User: The target is a response regulatory domain-containing protein from Salibaculum.

Target sequence: MFNVFDGPDAKCIILSSRPFVLDSLRDLLEQNEAELVQVTDYTALDRTLRCDPEVNFVIIDLDSFDSVISQFESLSRMRVAHCDRPTILLSEEFETDEFGTHRKMLGDISLRVPVLHASLEIALLQAPVNNLEWRKHLDAVPSAPDLAQSAQHEAIGYMHA

Starting minibinder sequence: MEEEEERFVRATIRRVRARYRSFLLGGSGSSSSSSEEFEEDLEIFLPVFARQARREFRRRLRR

Advisor: All structures and binding outcomes here are computed predictions, not measurements.

User: Binder E37 forms a salt bridge with target R103, while binder F45 and F49 cover target L62, V68, F72, L89, F94 and L106. Is E37L+F45A+F49E expected to increase affinity?

Advisor: No; a large decrease is expected, so the starting design remains the current lead. No reliable bound arrangement emerges. Stripping two rings from a hydrophobic surface and placing a charge there probably hurts, though the substitutions cannot be judged separately.

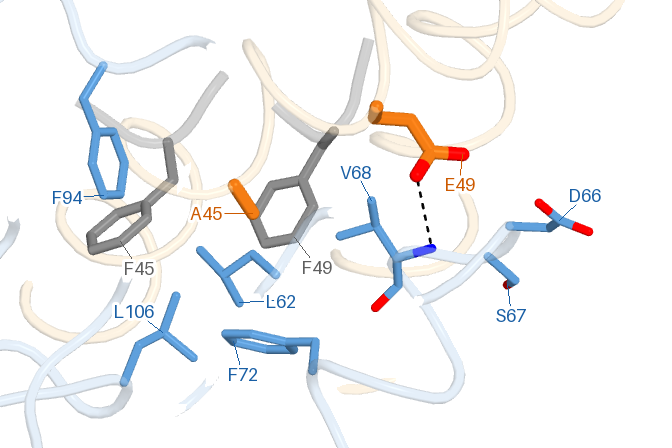
F49E and F45A are shown near target L62, V68, F72 and F94, with old side chains gray, new ones orange and target residues blue. In every panel, a dashed line is a polar contact in that particular model; the text counts only contacts that most of the models share.

User: Binder F45, on helix 2, rests against target L62, L89, F94 and L106. True or false: relative to the current lead, F45M would favor binding.

Advisor: True, by prediction, and this candidate becomes the current lead. M45 keeps the same partners. Binder P47 gains contact with target E93, while binder F49 loses target F72. A flexible hydrophobic chain may fit this patch more easily than a rigid ring.

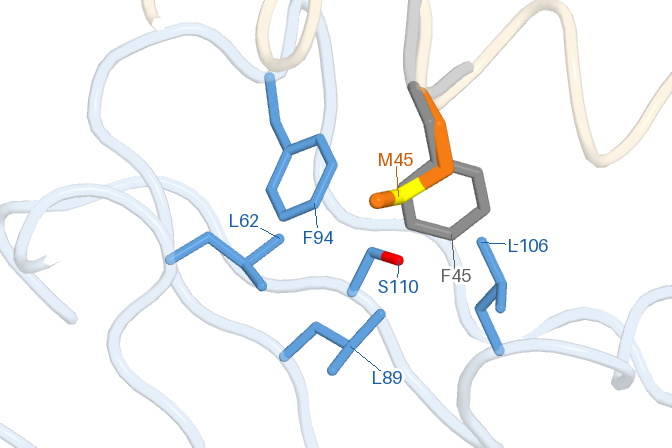
F45M is shown among target L62, L89, F94 and L106.

User: On helix 1, binder Y20 touches target F72, M105 and L106, and binder G27 grazes target V141 and P142. Does Y20H+G27A show enhanced affinity?

Advisor: No, predicted affinity is comparable, and neither substitution is kept. H20 holds target F72 and M105 but loses L106, and A27 only brushes target H137 and V141. The smaller ring may do most of tyrosine's job.

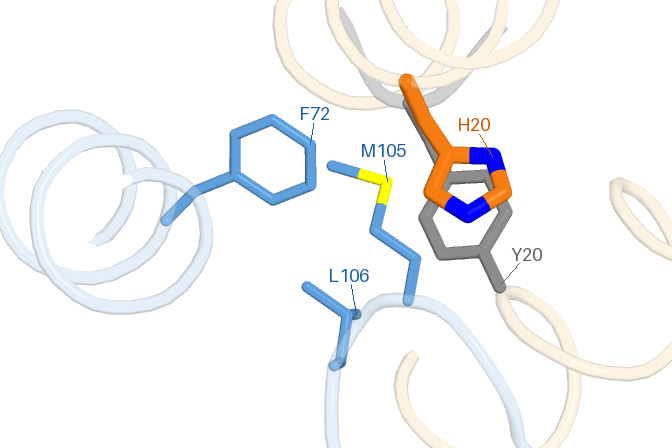
Y20H is shown beside target F72, M105 and L106.

User: Binder G27 hardly reaches the target, while R51, on helix 2, forms salt bridges with target D63, E92 and E93. What consequence does G27L+R51G have for binding?

Advisor: Predicted binding becomes stronger, and both substitutions are carried forward. L27 nestles against target M105, W134 and L138, whereas G51 has no lasting contact. Binder R55 also gains a hydrogen bond to the backbone of target F65. The added hydrophobic burial plausibly outweighs the lost salt bridges, but neither substitution is tested alone.

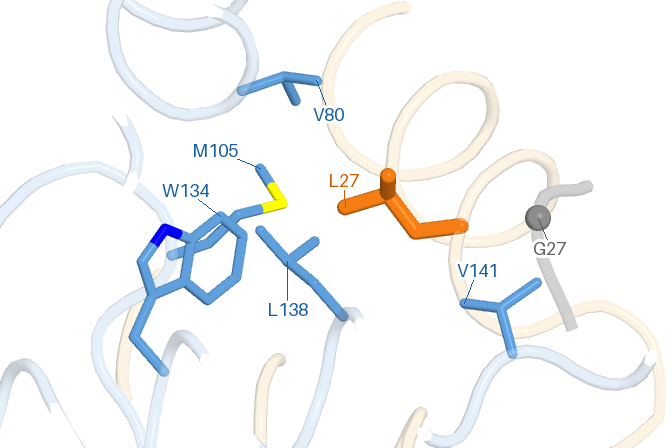
G27L is shown with target M105, W134 and L138.

User: Binder F23 lies against target S76, V80 and M105, and binder F49 against target V68. Is F23V+F49M expected to increase affinity?

Advisor: No; a decrease is expected, and the current lead stands. V23 retains only target M105, while M49 touches target V68 and F72. Giving up both aromatic rings together may loosen the packing, but the loss cannot be assigned to either one.

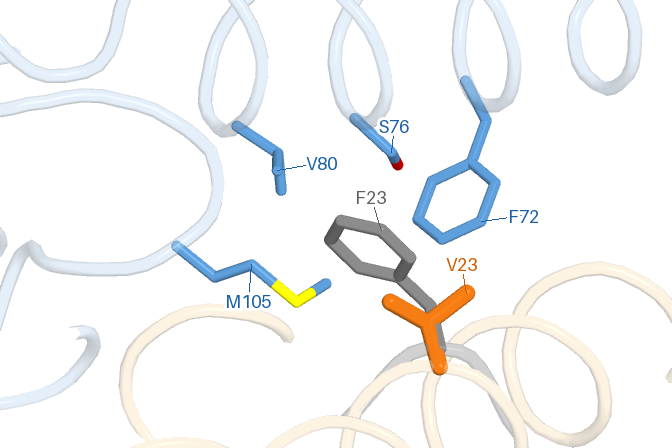
F23V is shown near target S76, V80 and M105.

User: Binder I44, within helix 2, contacts target F94 and E98. True or false: I44G would favor binding.

Advisor: False; it is predicted to disfavor binding strongly, so I44 stays. G44 only skims target F94, and contacts vanish between binder F38 and target R103 and between binder V48 and target E93. Glycine removes a hydrophobic side chain and tends to destabilize helices, and both effects probably contribute.

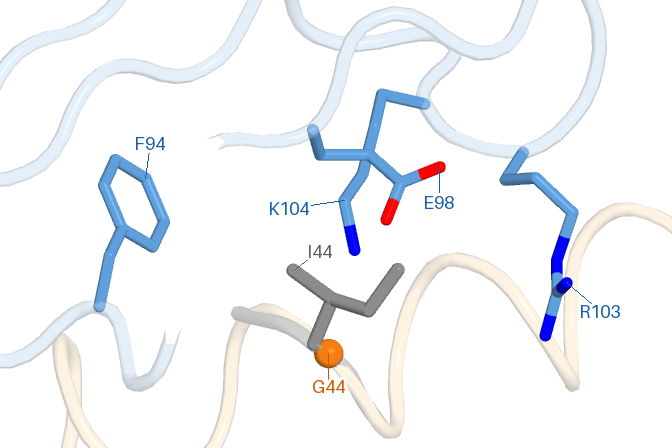
I44G is shown with target F94, E98, R103 and K104.

User: Binder R15 touches target I69, binder M45 sits among target L62, L89, F94 and L106, and binder Q52 hydrogen-bonds to the backbone of target L62. Does R15Q+M45I+Q52L show enhanced affinity?

Advisor: Yes, modelled affinity is enhanced, making this the current lead. Q15 still touches target I69, I45 meets target R103 and L106, and L52 trades the hydrogen bond for packing against target L62 and E93. Binder E37 gains a salt bridge with target K104. Helix 2 may be settling into a better fit, with no single substitution clearly responsible.

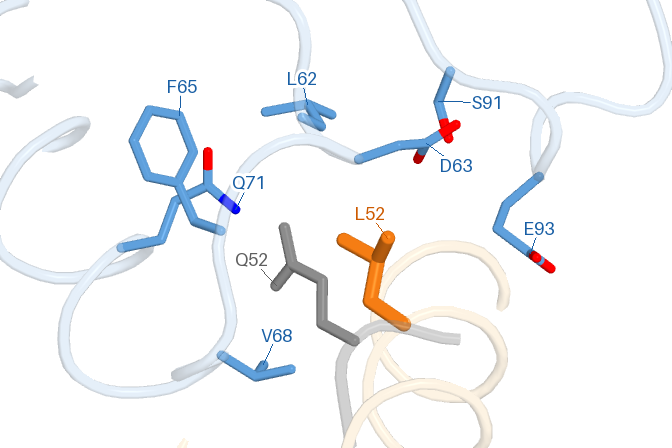
Q52L is shown near target L62, Q71 and E93.

User: Binder V16 touches target F72. Binder E56 lies against target D66 and S67 and hydrogen-bonds to the backbone of target V68. What consequence does V16Y+E56S have?

Advisor: Computed binding becomes weaker, and the candidate is dropped. Y16 still touches target F72, but binder R19 and Y20 lose that contact. S56 bonds to the backbone of target D66 instead. Tyrosine may crowd its neighbors, serine may be too short to replace glutamate, or both.

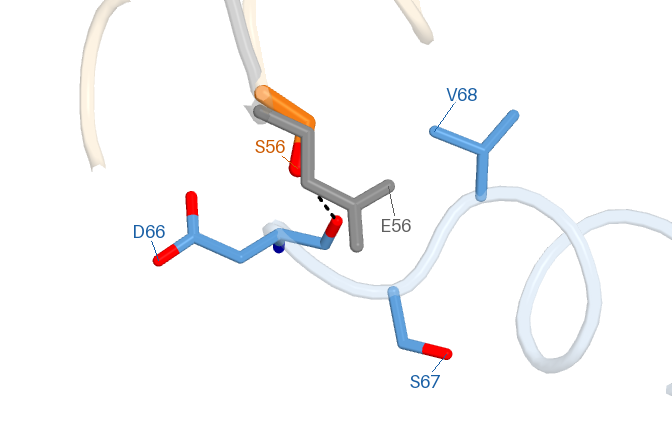
E56S is shown beside target D66, S67 and V68.

User: Binder V48, on helix 2, leans on target F94. Is V48L expected to increase affinity?

Advisor: No; essentially no change is expected, so the current lead stays. The longer L48 reaches target L62 as well as F94, while binder L52 loses target E93. The gain and the loss may cancel.

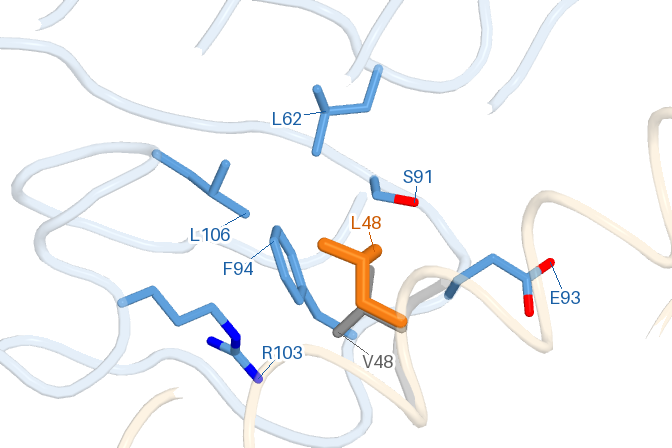
V48L is shown with target L62, E93 and F94.

User: Binder F23 contacts target S76 and M105, and binder F38 contacts target K104, M105, W134 and H137. True or false: F23L+F38D would favor binding.

Advisor: False; predicted binding is about the same, and the pair is not adopted. L23 keeps target M105, which binder L27 also picks up. D38 exchanges the ring's broad packing for a salt bridge with target K104, which may compensate.

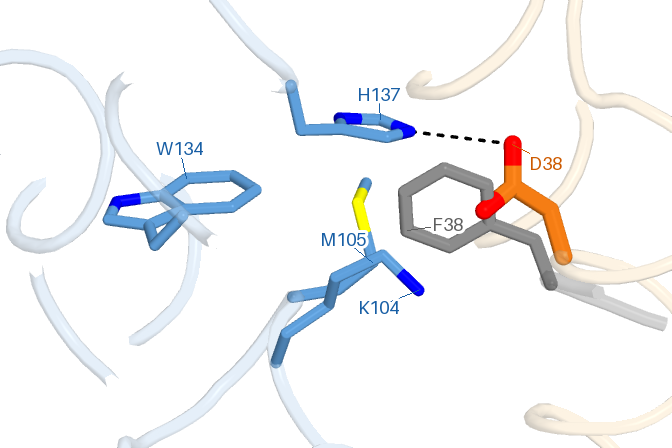
F38D is shown among target K104, M105, W134 and H137.

User: Binder L24 touches target M105, and binder E56 reaches target D66, S67 and the V68 backbone. Does L24I+E56D show enhanced affinity?

Advisor: No, predicted affinity is greatly diminished, and the current lead is retained. I24 still meets target M105, but D56 only grazes target D66 and loses the backbone hydrogen bond. Binder F38 also slips off target K104 and M105. Aspartate's shorter reach is a plausible cause, though branched isoleucine could also disturb helix 1.

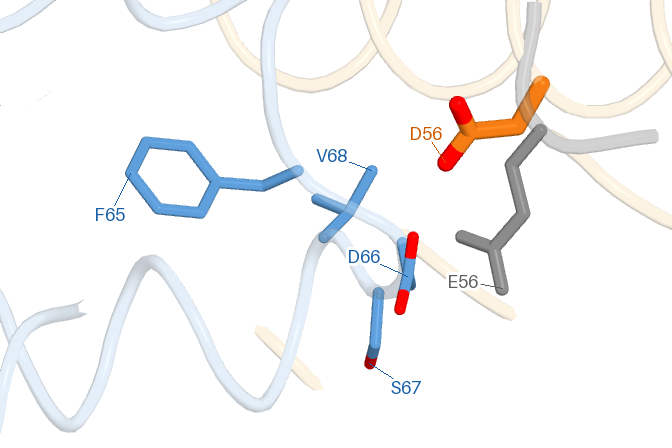
E56D is shown near target D66, S67 and V68.

User: Binder F38, on helix 2, sits against target K104, M105, W134 and H137. What consequence does F38E have on its own?

Advisor: Binding is predicted to weaken, so F38 stays. E38 finds no stable partner on the target. Unlike D38, it forms no salt bridge with target K104, so the lost aromatic packing probably goes uncompensated, although the aspartate candidate also carries F23L.

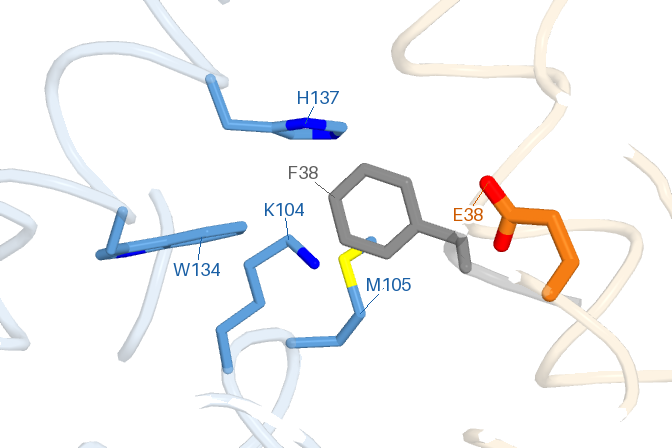
F38E is shown with target K104, M105, W134 and H137.

User: In the current lead, L27 touches target L138, and loop residue G29 brushes target P142. Is L27R+G29F expected to increase affinity?

Advisor: No; little or no change is expected, and neither is kept. R27 lies against target V80 and F29 against target H137, while binder F38 loses target M105. Arginine's long aliphatic stem and the added ring may roughly replace the packing that is lost.

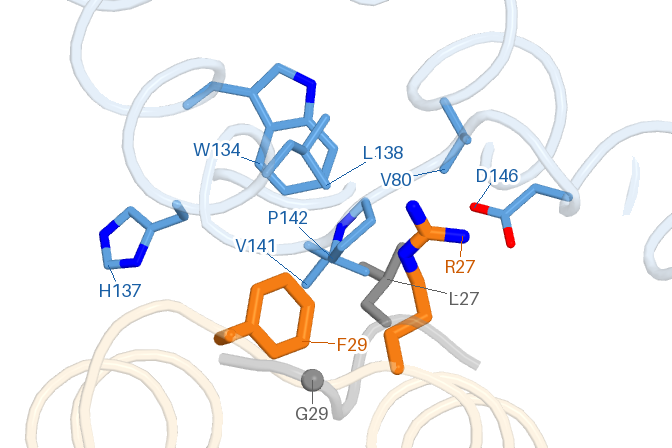
L27R and G29F are shown near target V80, H137, L138 and P142.

User: Binder E2 and S28 make no persistent target contact, while binder E56 holds target D66, S67 and the V68 backbone. True or false: E2S+S28R+E56Q would favor binding.

Advisor: False; it is expected to disfavor binding sharply, and the current lead stands. S2 stays unengaged, R28 skims target V141 and P142, and Q56 hydrogen-bonds to the backbones of target D66 and V68. Binder I44 loses a backbone hydrogen bond to target R103, and binder F38 loses target K104. These contacts do not readily explain so large a drop.

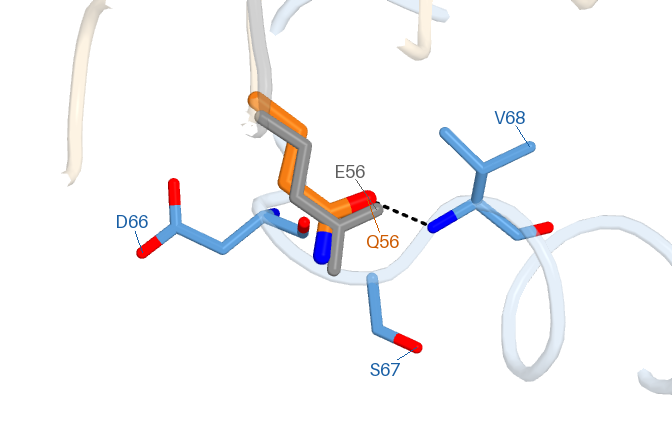
E56Q is shown beside target D66, S67 and V68.

User: Binder T12 touches target V68 and I69. Binder R19 lies along target I69 and F72 and pairs with E73, while binder D41 touches target H102 and pairs with K104. Does T12V+R19P+D41A show enhanced affinity?

Advisor: No, computed affinity is much diminished, and the candidate is discarded. The binder cannot be placed on the target with confidence. Proline probably disrupts helix 1, and the charges behind both salt bridges are gone, but the individual costs are unresolved.

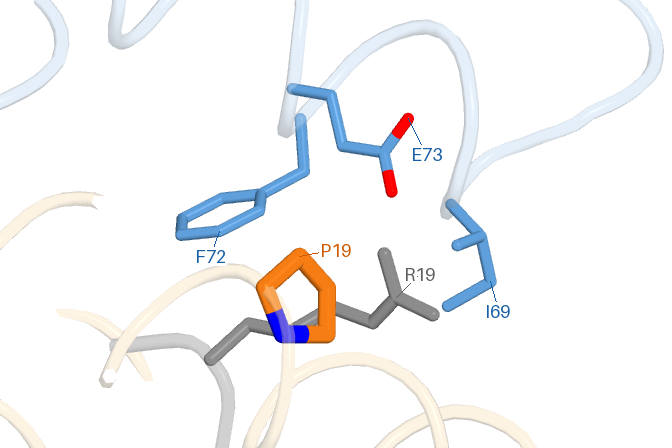
R19P is shown with target I69, F72 and E73.

User: Binder T12 rests on target V68 and I69, and binder I45 on target R103 and L106. What consequence does T12W+I45Y have?

Advisor: Predicted binding becomes far weaker, so both are rejected. The modelled complex is too uncertain to assign contacts. Large rings may overfill these sites, which would fit methionine outperforming phenylalanine at binder position 45, though either substitution could be responsible.

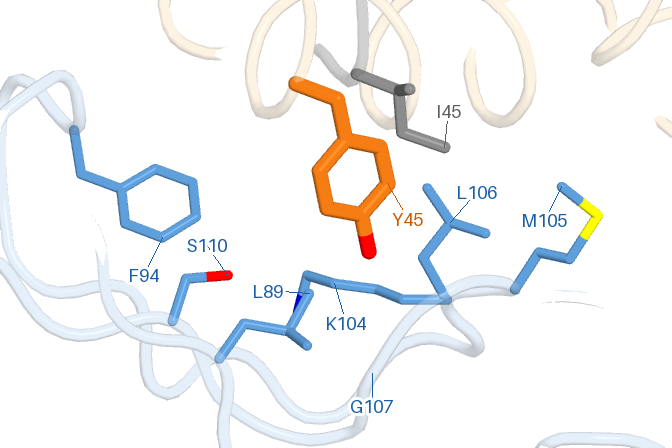
I45Y is shown near target L89, F94 and L106.

User: Binder F23 touches target S76 and M105, and binder V48 touches target F94. Is F23V+V48L expected to increase affinity?

Advisor: Yes, an increase is expected, and this becomes the current lead. V23 keeps target M105, L48 spans target L62 and F94, and binder D41 gains a hydrogen bond to the backbone of target K104. Since V48L alone is neutral, F23V appears to help in this setting, despite the loss when it accompanies F49M in an earlier lead. The contacts leave the reason unclear.

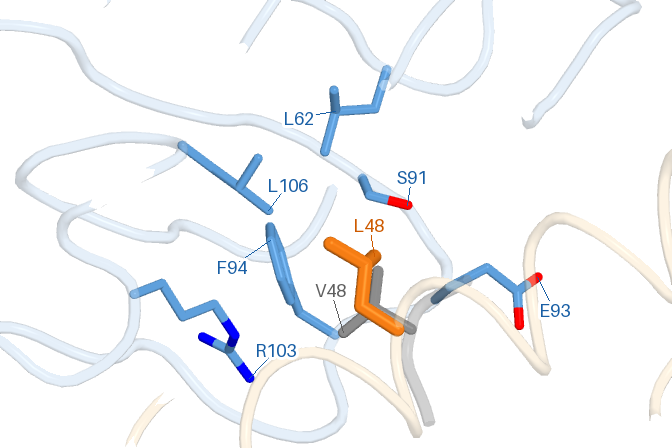
V48L is shown among target L62, F94, R103 and L106.

User: Which design is best overall?

Advisor: That last candidate, which is predicted to bind far better than the starting design and differs from it by R15Q+F23V+G27L+F45I+V48L+R51G+Q52L.

Final sequence: MEEEEERFVRATIRQVRARYRSVLLGLSGSSSSSSEEFEEDLEIILPLFAGLARREFRRRLRR

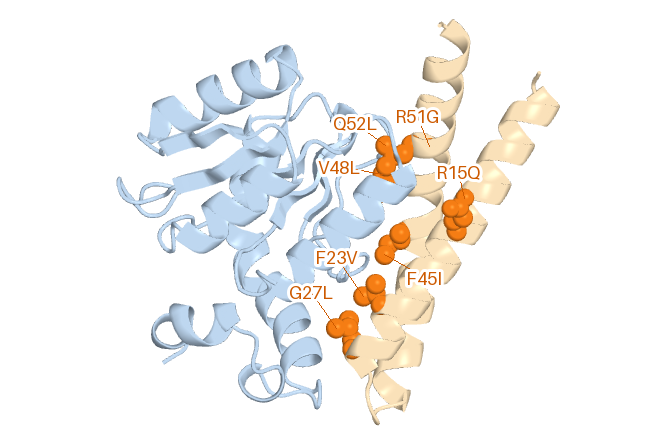
The whole final complex is shown with the target pale blue, the binder pale orange and side chains that differ from the start as orange spheres.

User: What does this target want from a binder?

Advisor: The predictions favor two intact helices presenting a hydrophobic face. On helix 2, medium aliphatic side chains suit the center: I44 against target H102 and R103, I45 against target R103 and L106, and L48 against target L62 and F94. Aromatic residues flank them, with binder F49 on target V68, F72 and L106, and binder F38 on target K104, W134 and H137. On helix 1, compact T12 and V16 cover target V68, I69 and F72, binder Y20 and V23 meet target M105, and binder L27 reaches target W134, L138 and V141.

Around that face, the favored design has complementary charges: binder R19 for target E73, binder E37 and D41 for target K104, binder R55 for target E92 and E93, and binder R59 for target D66. Binder E56, bonded to the backbone of target V68, looks worth keeping, since every candidate replacing it fares worse, though always alongside other substitutions.

The predictions argue most directly against glycine at binder position 44 and glutamate at 38. From combined substitutions, they also discourage proline at 19, bulky rings at 12, 16 and 45, and alanine at 45 with a charge at 49. A substitution that is neutral alone can still belong to a favored combination.